# Minibinder designs against a Thermoproteaceae hydrogenase maturation protease

The target is a hydrogenase maturation protease from Thermoproteaceae.

Target sequence: MGDMAVGLRVGELLNNVINDDRIKLIDVSMDALSAVDLINRENPDVVILIGAKRRSRPKGTIEILKPDLNPPSNPLEANDLLRPSLDGRVCITDVPNGIRVLGTTAREIWLVECEPPYDEPYIGLSEEGERCAQRMMHEVLDLIRKYIDT

Starting binder sequence: NPFYEPMKKLLPKIKDEETREKIRENFELLYERYDRELEEKGYDPEEAERYYSIAKKRADKLSELLKKQ

Computed backbone of the complex, before any changes:
Amino acid sequence: MGDMAVGLRVGELLNNVINDDRIKLIDVSMDALSAVDLINRENPDVVILIGAKRRSRPKGTIEILKPDLNPPSNPLEANDLLRPSLDGRVCITDVPNGIRVLGTTAREIWLVECEPPYDEPYIGLSEEGERCAQRMMHEVLDLIRKYIDT
Amino acid sequence: NPFYEPMKKLLPKIKDEETREKIRENFELLYERYDRELEEKGYDPEEAERYYSIAKKRADKLSELLKKQ
């Protein structure tokens, strides 16, 4: 599974420290449309998507980004955005593509990404991957404080 | 099959054969994915209904975009 599993690790870390019913932690490792459906059933104001994404950045780079949410203009574009992965893996960016087609109640959507240090299928998180997860958890908590305060 | 019913209603509205086939192919891939996931969950009726709803939302959005063309 390697360092591509960093998002799941961040979820575990957040689950240990968050004690607020306004925050829902959702595992979105299923199909992107199913993920969007689960998200939208919660009627969120804010969505924070957390995971690894290869973007040719230095290994272990953490970025907080706003995804492109422009809706598709024609049926083929929408169909392409919703193309299921043949191997069943969901990339963190597949969820915003599903939102571009199906919409969401959320007024803000964030991506908290890590450039994966190592991606070996038979190894759990590396030491660098764990450090990324810890740093990402703090970034997510900082984002949450902007909305749930006081 | 409630999963396929929304697509069966959509496909006749698409006149270009190549476009229709591309949309059908992606819908079939989605069905294979969902059937596998339902099998892992013991064919839970509540999950099956959710997946049927997703198939309907997908077809409805594609139909909406066809009208805007």

Every structure and binding outcome described here is computed, and none is measured.

Mutant 1. The p.Lys61Glu replacement is predicted to be strongly detrimental relative to the reference, meaning the best design so far, here the starting binder. Lys61, on binder helix 3, lies against target Val101, whereas the mutant has no reliable docked structure. The shorter, negative side chain may suit this spot poorly, although no lost salt bridge accounts for the effect.

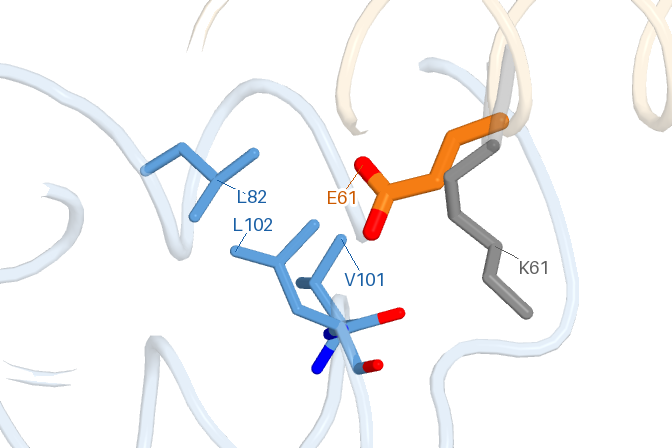
The p.Lys61Glu site near target Leu82, Val101 and Leu102, with the old side chain gray, the new one orange and target residues blue. These views use one predicted model apiece and draw its polar contacts as dashes; a bond that most other predictions lack is treated as absent in the text.

Mutant 2. With p.Ile54Val, the binder is expected to bind no differently. On helix 3, Ile54 touches target Leu33, Ser34 and Asp37, and the smaller valine keeps the first two. Binder Tyr34 loses target Asp31, while binder Lys61 gains a hydrogen bond to the backbone of target Val101. These shifts may offset one another, and the reference stands.

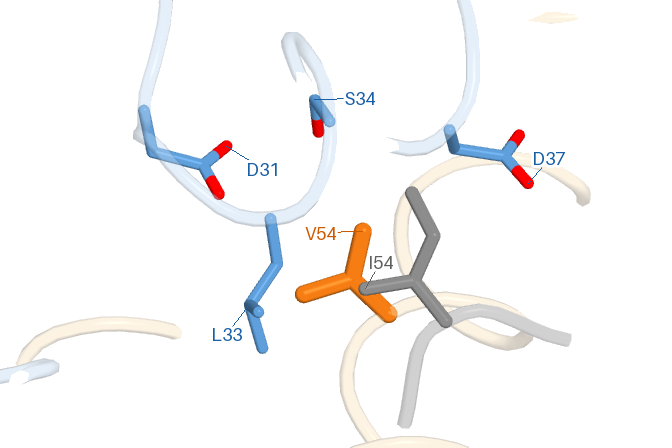
The p.Ile54Val site with target Asp31, Leu33, Ser34 and Asp37.

Mutant 3. For p.Leu30Ile + p.Lys61Glu, the prediction is much worse binding. In the reference, Leu30 on helix 2 rests on target Pro84 and Lys61 on target Val101, but the mutant cannot be placed with confidence. Glu61 is already very damaging alone, so this says little about isoleucine at position 30.

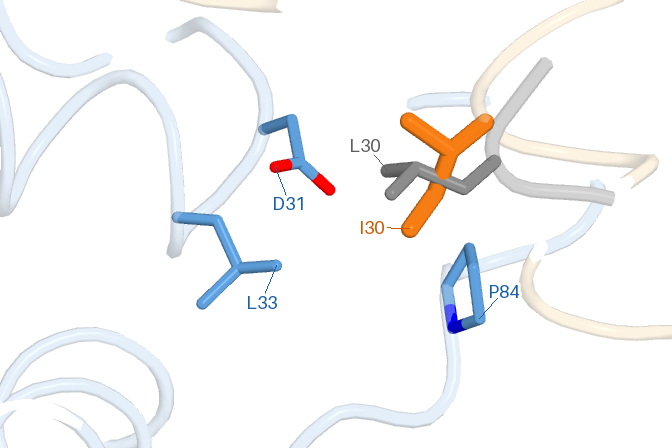
The p.Leu30Ile site with target Asp31, Leu33 and Pro84.

Mutant 4. Modelled binding is neither helped nor hurt by p.Lys61Arg. Arginine keeps the contact with target Val101 and adds a hydrogen bond to its backbone, while binder Arg50 stops packing against target Asp37. Taken with the glutamate result, this suggests that position 61 suits a long, positive side chain. Lys61 stays.

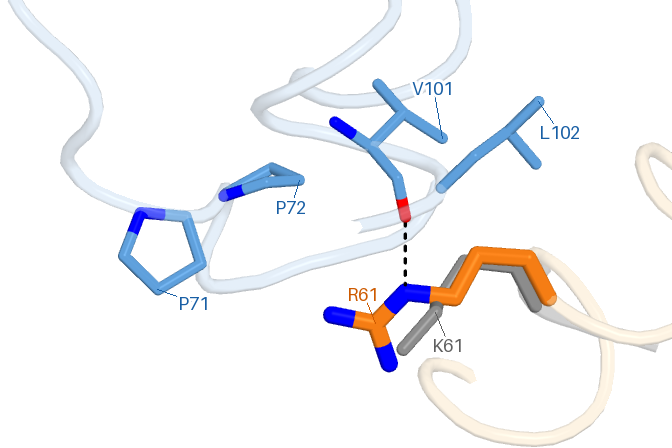
The p.Lys61Arg site with target Pro71, Pro72, Val101 and Leu102.

Mutant 5. The p.Leu65Lys replacement is computed to be highly detrimental. Leu65, near the end of helix 3, covers target Pro72, Asn74 and Pro75, and with lysine no dependable complex emerges. Proline rings offer a nonpolar surface, so the likely cost is putting a charge where leucine excludes water.

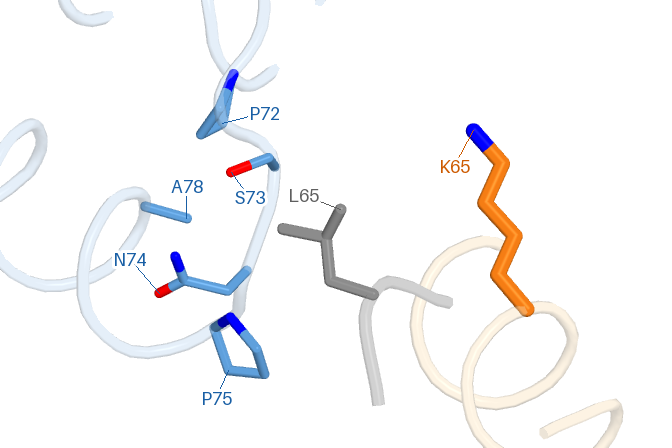
The p.Leu65Lys site with target Pro72, Ser73, Asn74, Pro75 and Ala78.

Mutant 6. With p.Leu62Val, the binder is predicted to bind worse. Leu62 sits against target Pro75, and the valine mutant's position on the target is uncertain. Valine is still nonpolar, but it is shorter and less favorable in a helix, so it may fail to fill the same space.

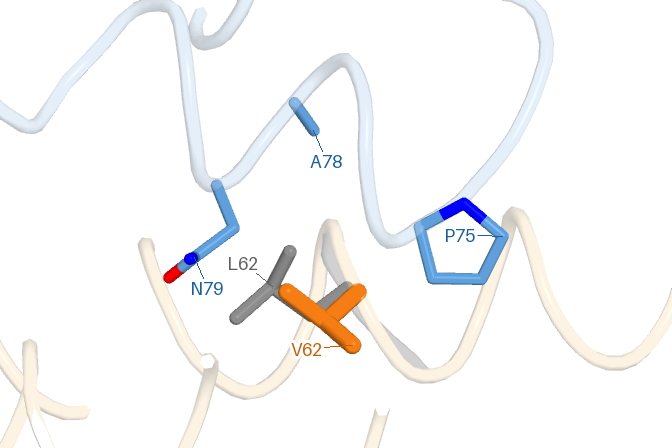
The p.Leu62Val site with target Pro75, Ala78 and Asn79.

Mutant 7. For p.Asn26Gln + p.Gln69Ile, the computed call is much worse. Asn26 on helix 2 hydrogen bonds to both the side chain and backbone of target Asn79, and touches target Arg83 and Pro84. The binder's terminal Gln69 meets target Pro75. The mutant has no convincing binding mode. A longer amide at position 26 could misalign those bonds, but the two effects cannot be separated.

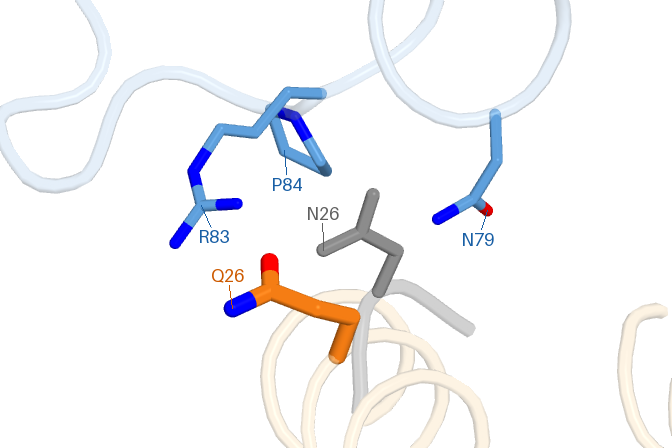
The p.Asn26Gln site with target Asn79, Arg83 and Pro84.

Mutant 8. Testing p.Leu65Ser + p.Leu66Phe shows that the pair badly hurts predicted binding. Both leucines contact target Pro75, with Leu65 also reaching target Pro72 and Asn74, and the mutant does not dock reliably. Serine removes nonpolar surface and phenylalanine adds bulk, so either could disturb the fit.

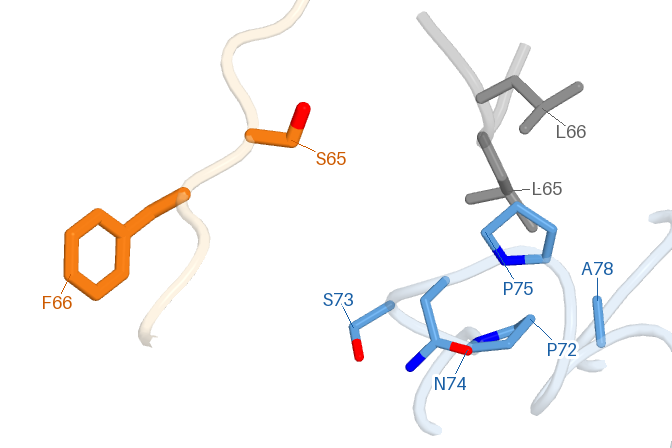
The p.Leu65Ser + p.Leu66Phe sites with target Pro72, Ser73, Asn74, Pro75 and Ala78.

Mutant 9. The p.Leu66Gln replacement proves severely detrimental in the model. Leu66 touches only target Pro75, yet with glutamine there is no trustworthy bound structure. A polar amide is probably a poor substitute for leucine against the proline ring, even this close to the binder's end.

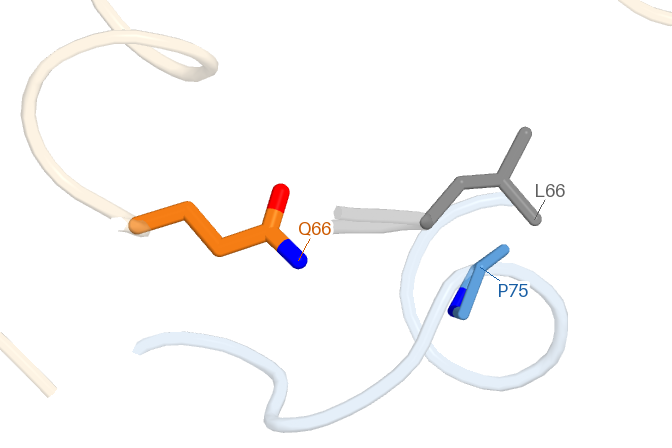
The p.Leu66Gln site with target Pro75.

Mutant 10. With p.Glu37Asp, the binder is expected to bind about as before. Glu37 on helix 2 only grazes target Met30 and Asp31, and aspartate makes no lasting contact. Elsewhere, binder Arg36 and Arg58 gain hydrogen bonds to the target backbone, while binder Arg50 loses one and Tyr34 leaves target Asp31. The position appears peripheral, and the reference is unchanged.

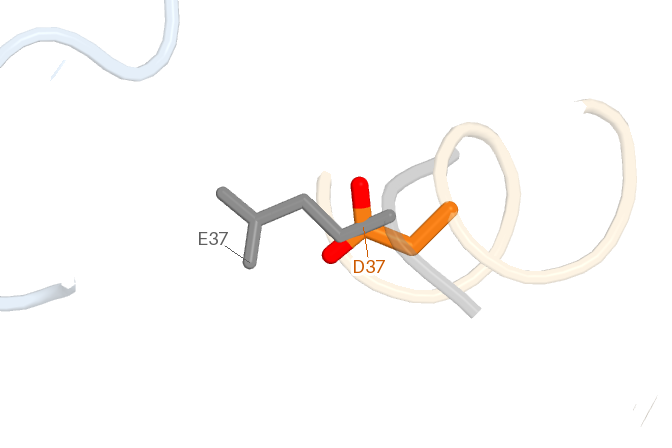
The p.Glu37Asp site, with no target residue close enough to draw.

Mutant 11. For p.Leu62Ala, the prediction is far worse binding. Alanine has only a methyl group where leucine meets target Pro75, and no well-defined complex results. The penalty exceeds that of valine, which suggests that this position needs enough nonpolar volume to reach the proline.

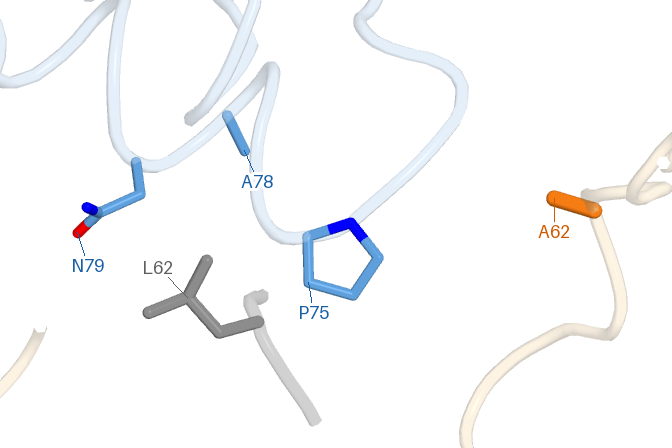
The p.Leu62Ala site with target Pro75, Ala78 and Asn79.

Mutant 12. The combination p.Tyr34Phe + p.Ile54Ala helps predicted binding and becomes the reference. Tyr34 on helix 2 hydrogen bonds to target Asp31, while phenylalanine lacks the hydroxyl and makes no stable contact. Ala54 touches target Asp31 in place of Leu33, Ser34 and Asp37. Binder Arg58 gains a salt bridge to target Asp31 and Leu29 reaches target Arg83, while Arg50 loses its hydrogen bonds to target Ser34. The binder may be settling differently, but this mutant alone cannot credit either replacement.

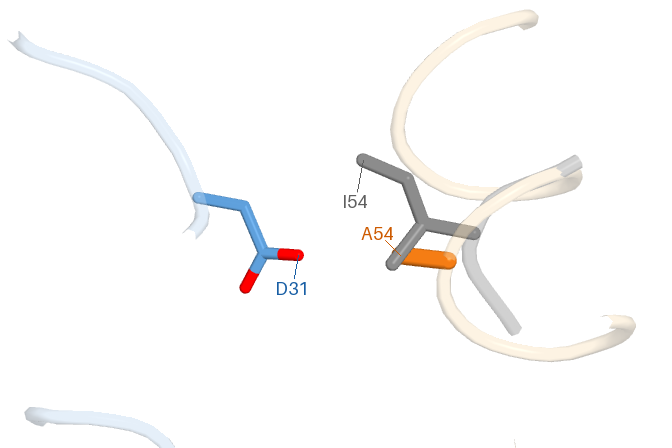
The p.Ile54Ala site with target Asp31.

Mutant 13. The p.Asn26His replacement is predicted to be very detrimental. In the new reference, Asn26 hydrogen bonds to target Asn79 and Arg83 and touches target Pro84. With histidine, the binder finds no assured placement. The bulkier ring probably cannot reproduce the geometry of the small amide, a reading that also fits the glutamine in mutant 7.

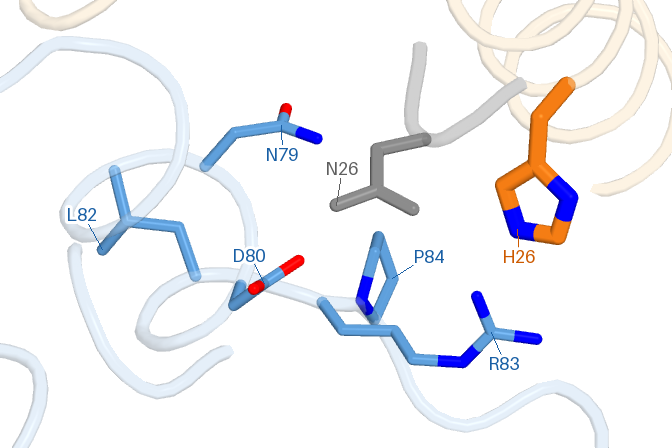
The p.Asn26His site with target Asn79, Asp80, Leu82, Arg83 and Pro84.

Mutant 14. With p.Leu29Tyr + p.Leu65Lys, the binder is modelled to bind much worse. Leu29 on helix 2 lies across target Arg83, Pro84 and Leu86, and Leu65 covers target Asn74 and Pro75. The mutant gives no credible docking. Lys65 alone is very costly in the starting design and could explain the loss, leaving tyrosine at position 29 unresolved.

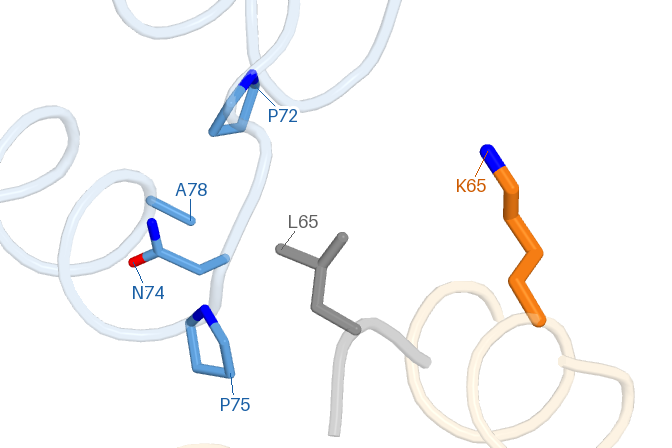
The p.Leu65Lys site with target Pro72, Asn74, Pro75 and Ala78.

Mutant 15. For p.Phe34Tyr, the computed call is no difference. Neither ring holds a contact with the target in this background, so restoring the hydroxyl does not restore the bond to target Asp31. This points to Ala54 as the main source of the gain in mutant 12. Phe34 remains in the reference.

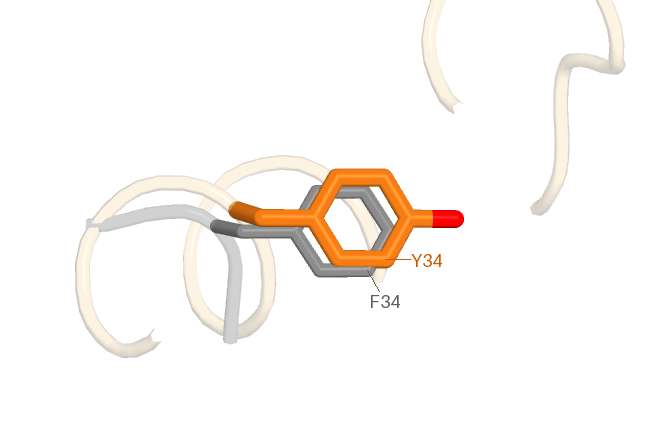
The p.Phe34Tyr site, with no target residue near enough to show.

Mutant 16. Evaluation of p.Arg58Tyr shows that it helps predicted binding, and it is carried forward. Arg58 on helix 3 forms a salt bridge with target Asp31, touches target Leu33 and Leu82, and hydrogen bonds to the Leu82 backbone. Tyrosine gives up both polar interactions but keeps the leucines, adds target Val101 and hydrogen bonds to target Asn79. Binder Asn26, Leu30 and Arg33 now reach target Leu86, while Asn26 and Leu29 leave target Pro84 and Asn26 loses its bond to target Arg83. An aromatic ring with a polar tip plausibly suits this mostly nonpolar patch better than a charge does.

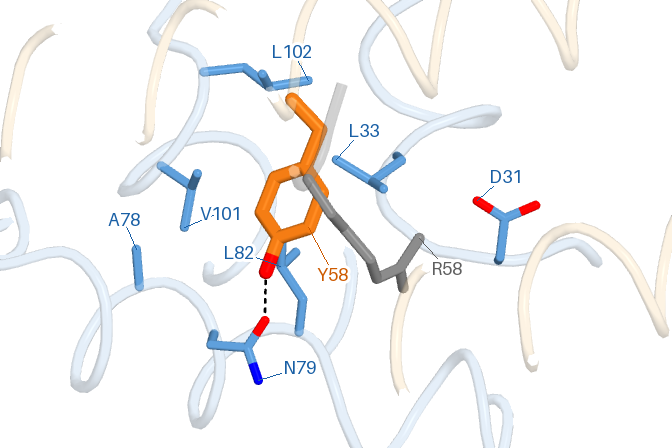
The p.Arg58Tyr site with target Asp31, Leu33, Ala78, Asn79, Leu82, Val101 and Leu102.

Mutant 17. The p.Ala54Ile replacement is predicted to be beneficial and is kept. Ala54 by now touches only target Leu33, while isoleucine covers Leu33, Ser34 and Asp37. Binder Ile23 gains target Pro75 and Leu30 gains target Leu33, although Ser53 loses a hydrogen bond to target Asp37. Since alanine appears favored alongside Arg58, the best size here probably depends on the neighboring residue at position 58.

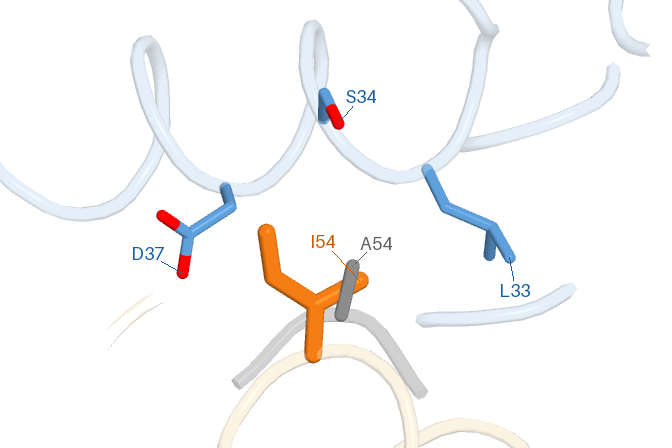
The p.Ala54Ile site with target Leu33, Ser34 and Asp37.

Mutant 17 is the best design overall, with a confidently modelled interface and far better predicted binding than the start. Its net change is p.Tyr34Phe + p.Arg58Tyr.

Final binder sequence: NPFYEPMKKLLPKIKDEETREKIRENFELLYERFDRELEEKGYDPEEAERYYSIAKKYADKLSELLKKQ

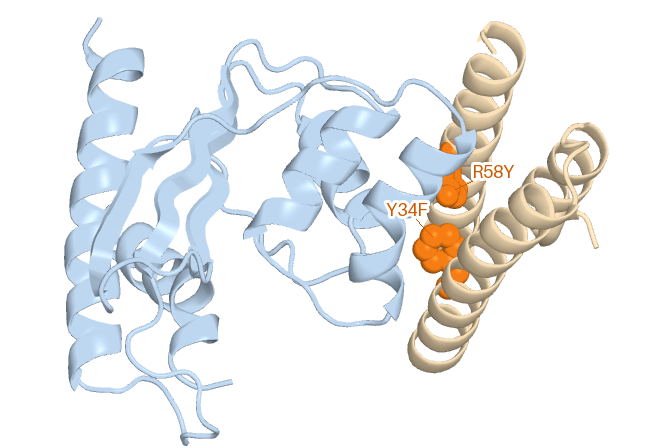
The whole final complex, with the target pale blue, the binder pale orange and the side chains that differ from the start as orange spheres.

The predictions favor a binder that covers target Pro75 and its neighbors with leucines at positions 62, 65 and 66. They disfavor smaller side chains at 62, lysine at 65 and glutamine at 66. At binder position 26 they favor asparagine, which bonds to the side chain and backbone of target Asn79, over the bulkier histidine. Position 61, against target Val101, accepts lysine or arginine, and glutamate is best avoided.

On the patch formed by target Leu33, Leu82 and Val101, the predictions favor Tyr58, whose hydroxyl can reach target Asn79, with Ile54 beside it. Binder Leu29 and Leu30 cover target Leu86, and salt bridges join binder Glu25 to target Arg83 and binder Arg50 and Lys57 to target Asp37, though none of these positions is tested alone. Binder positions 34 and 37 tolerate the conservative replacements tried and appear to contribute little.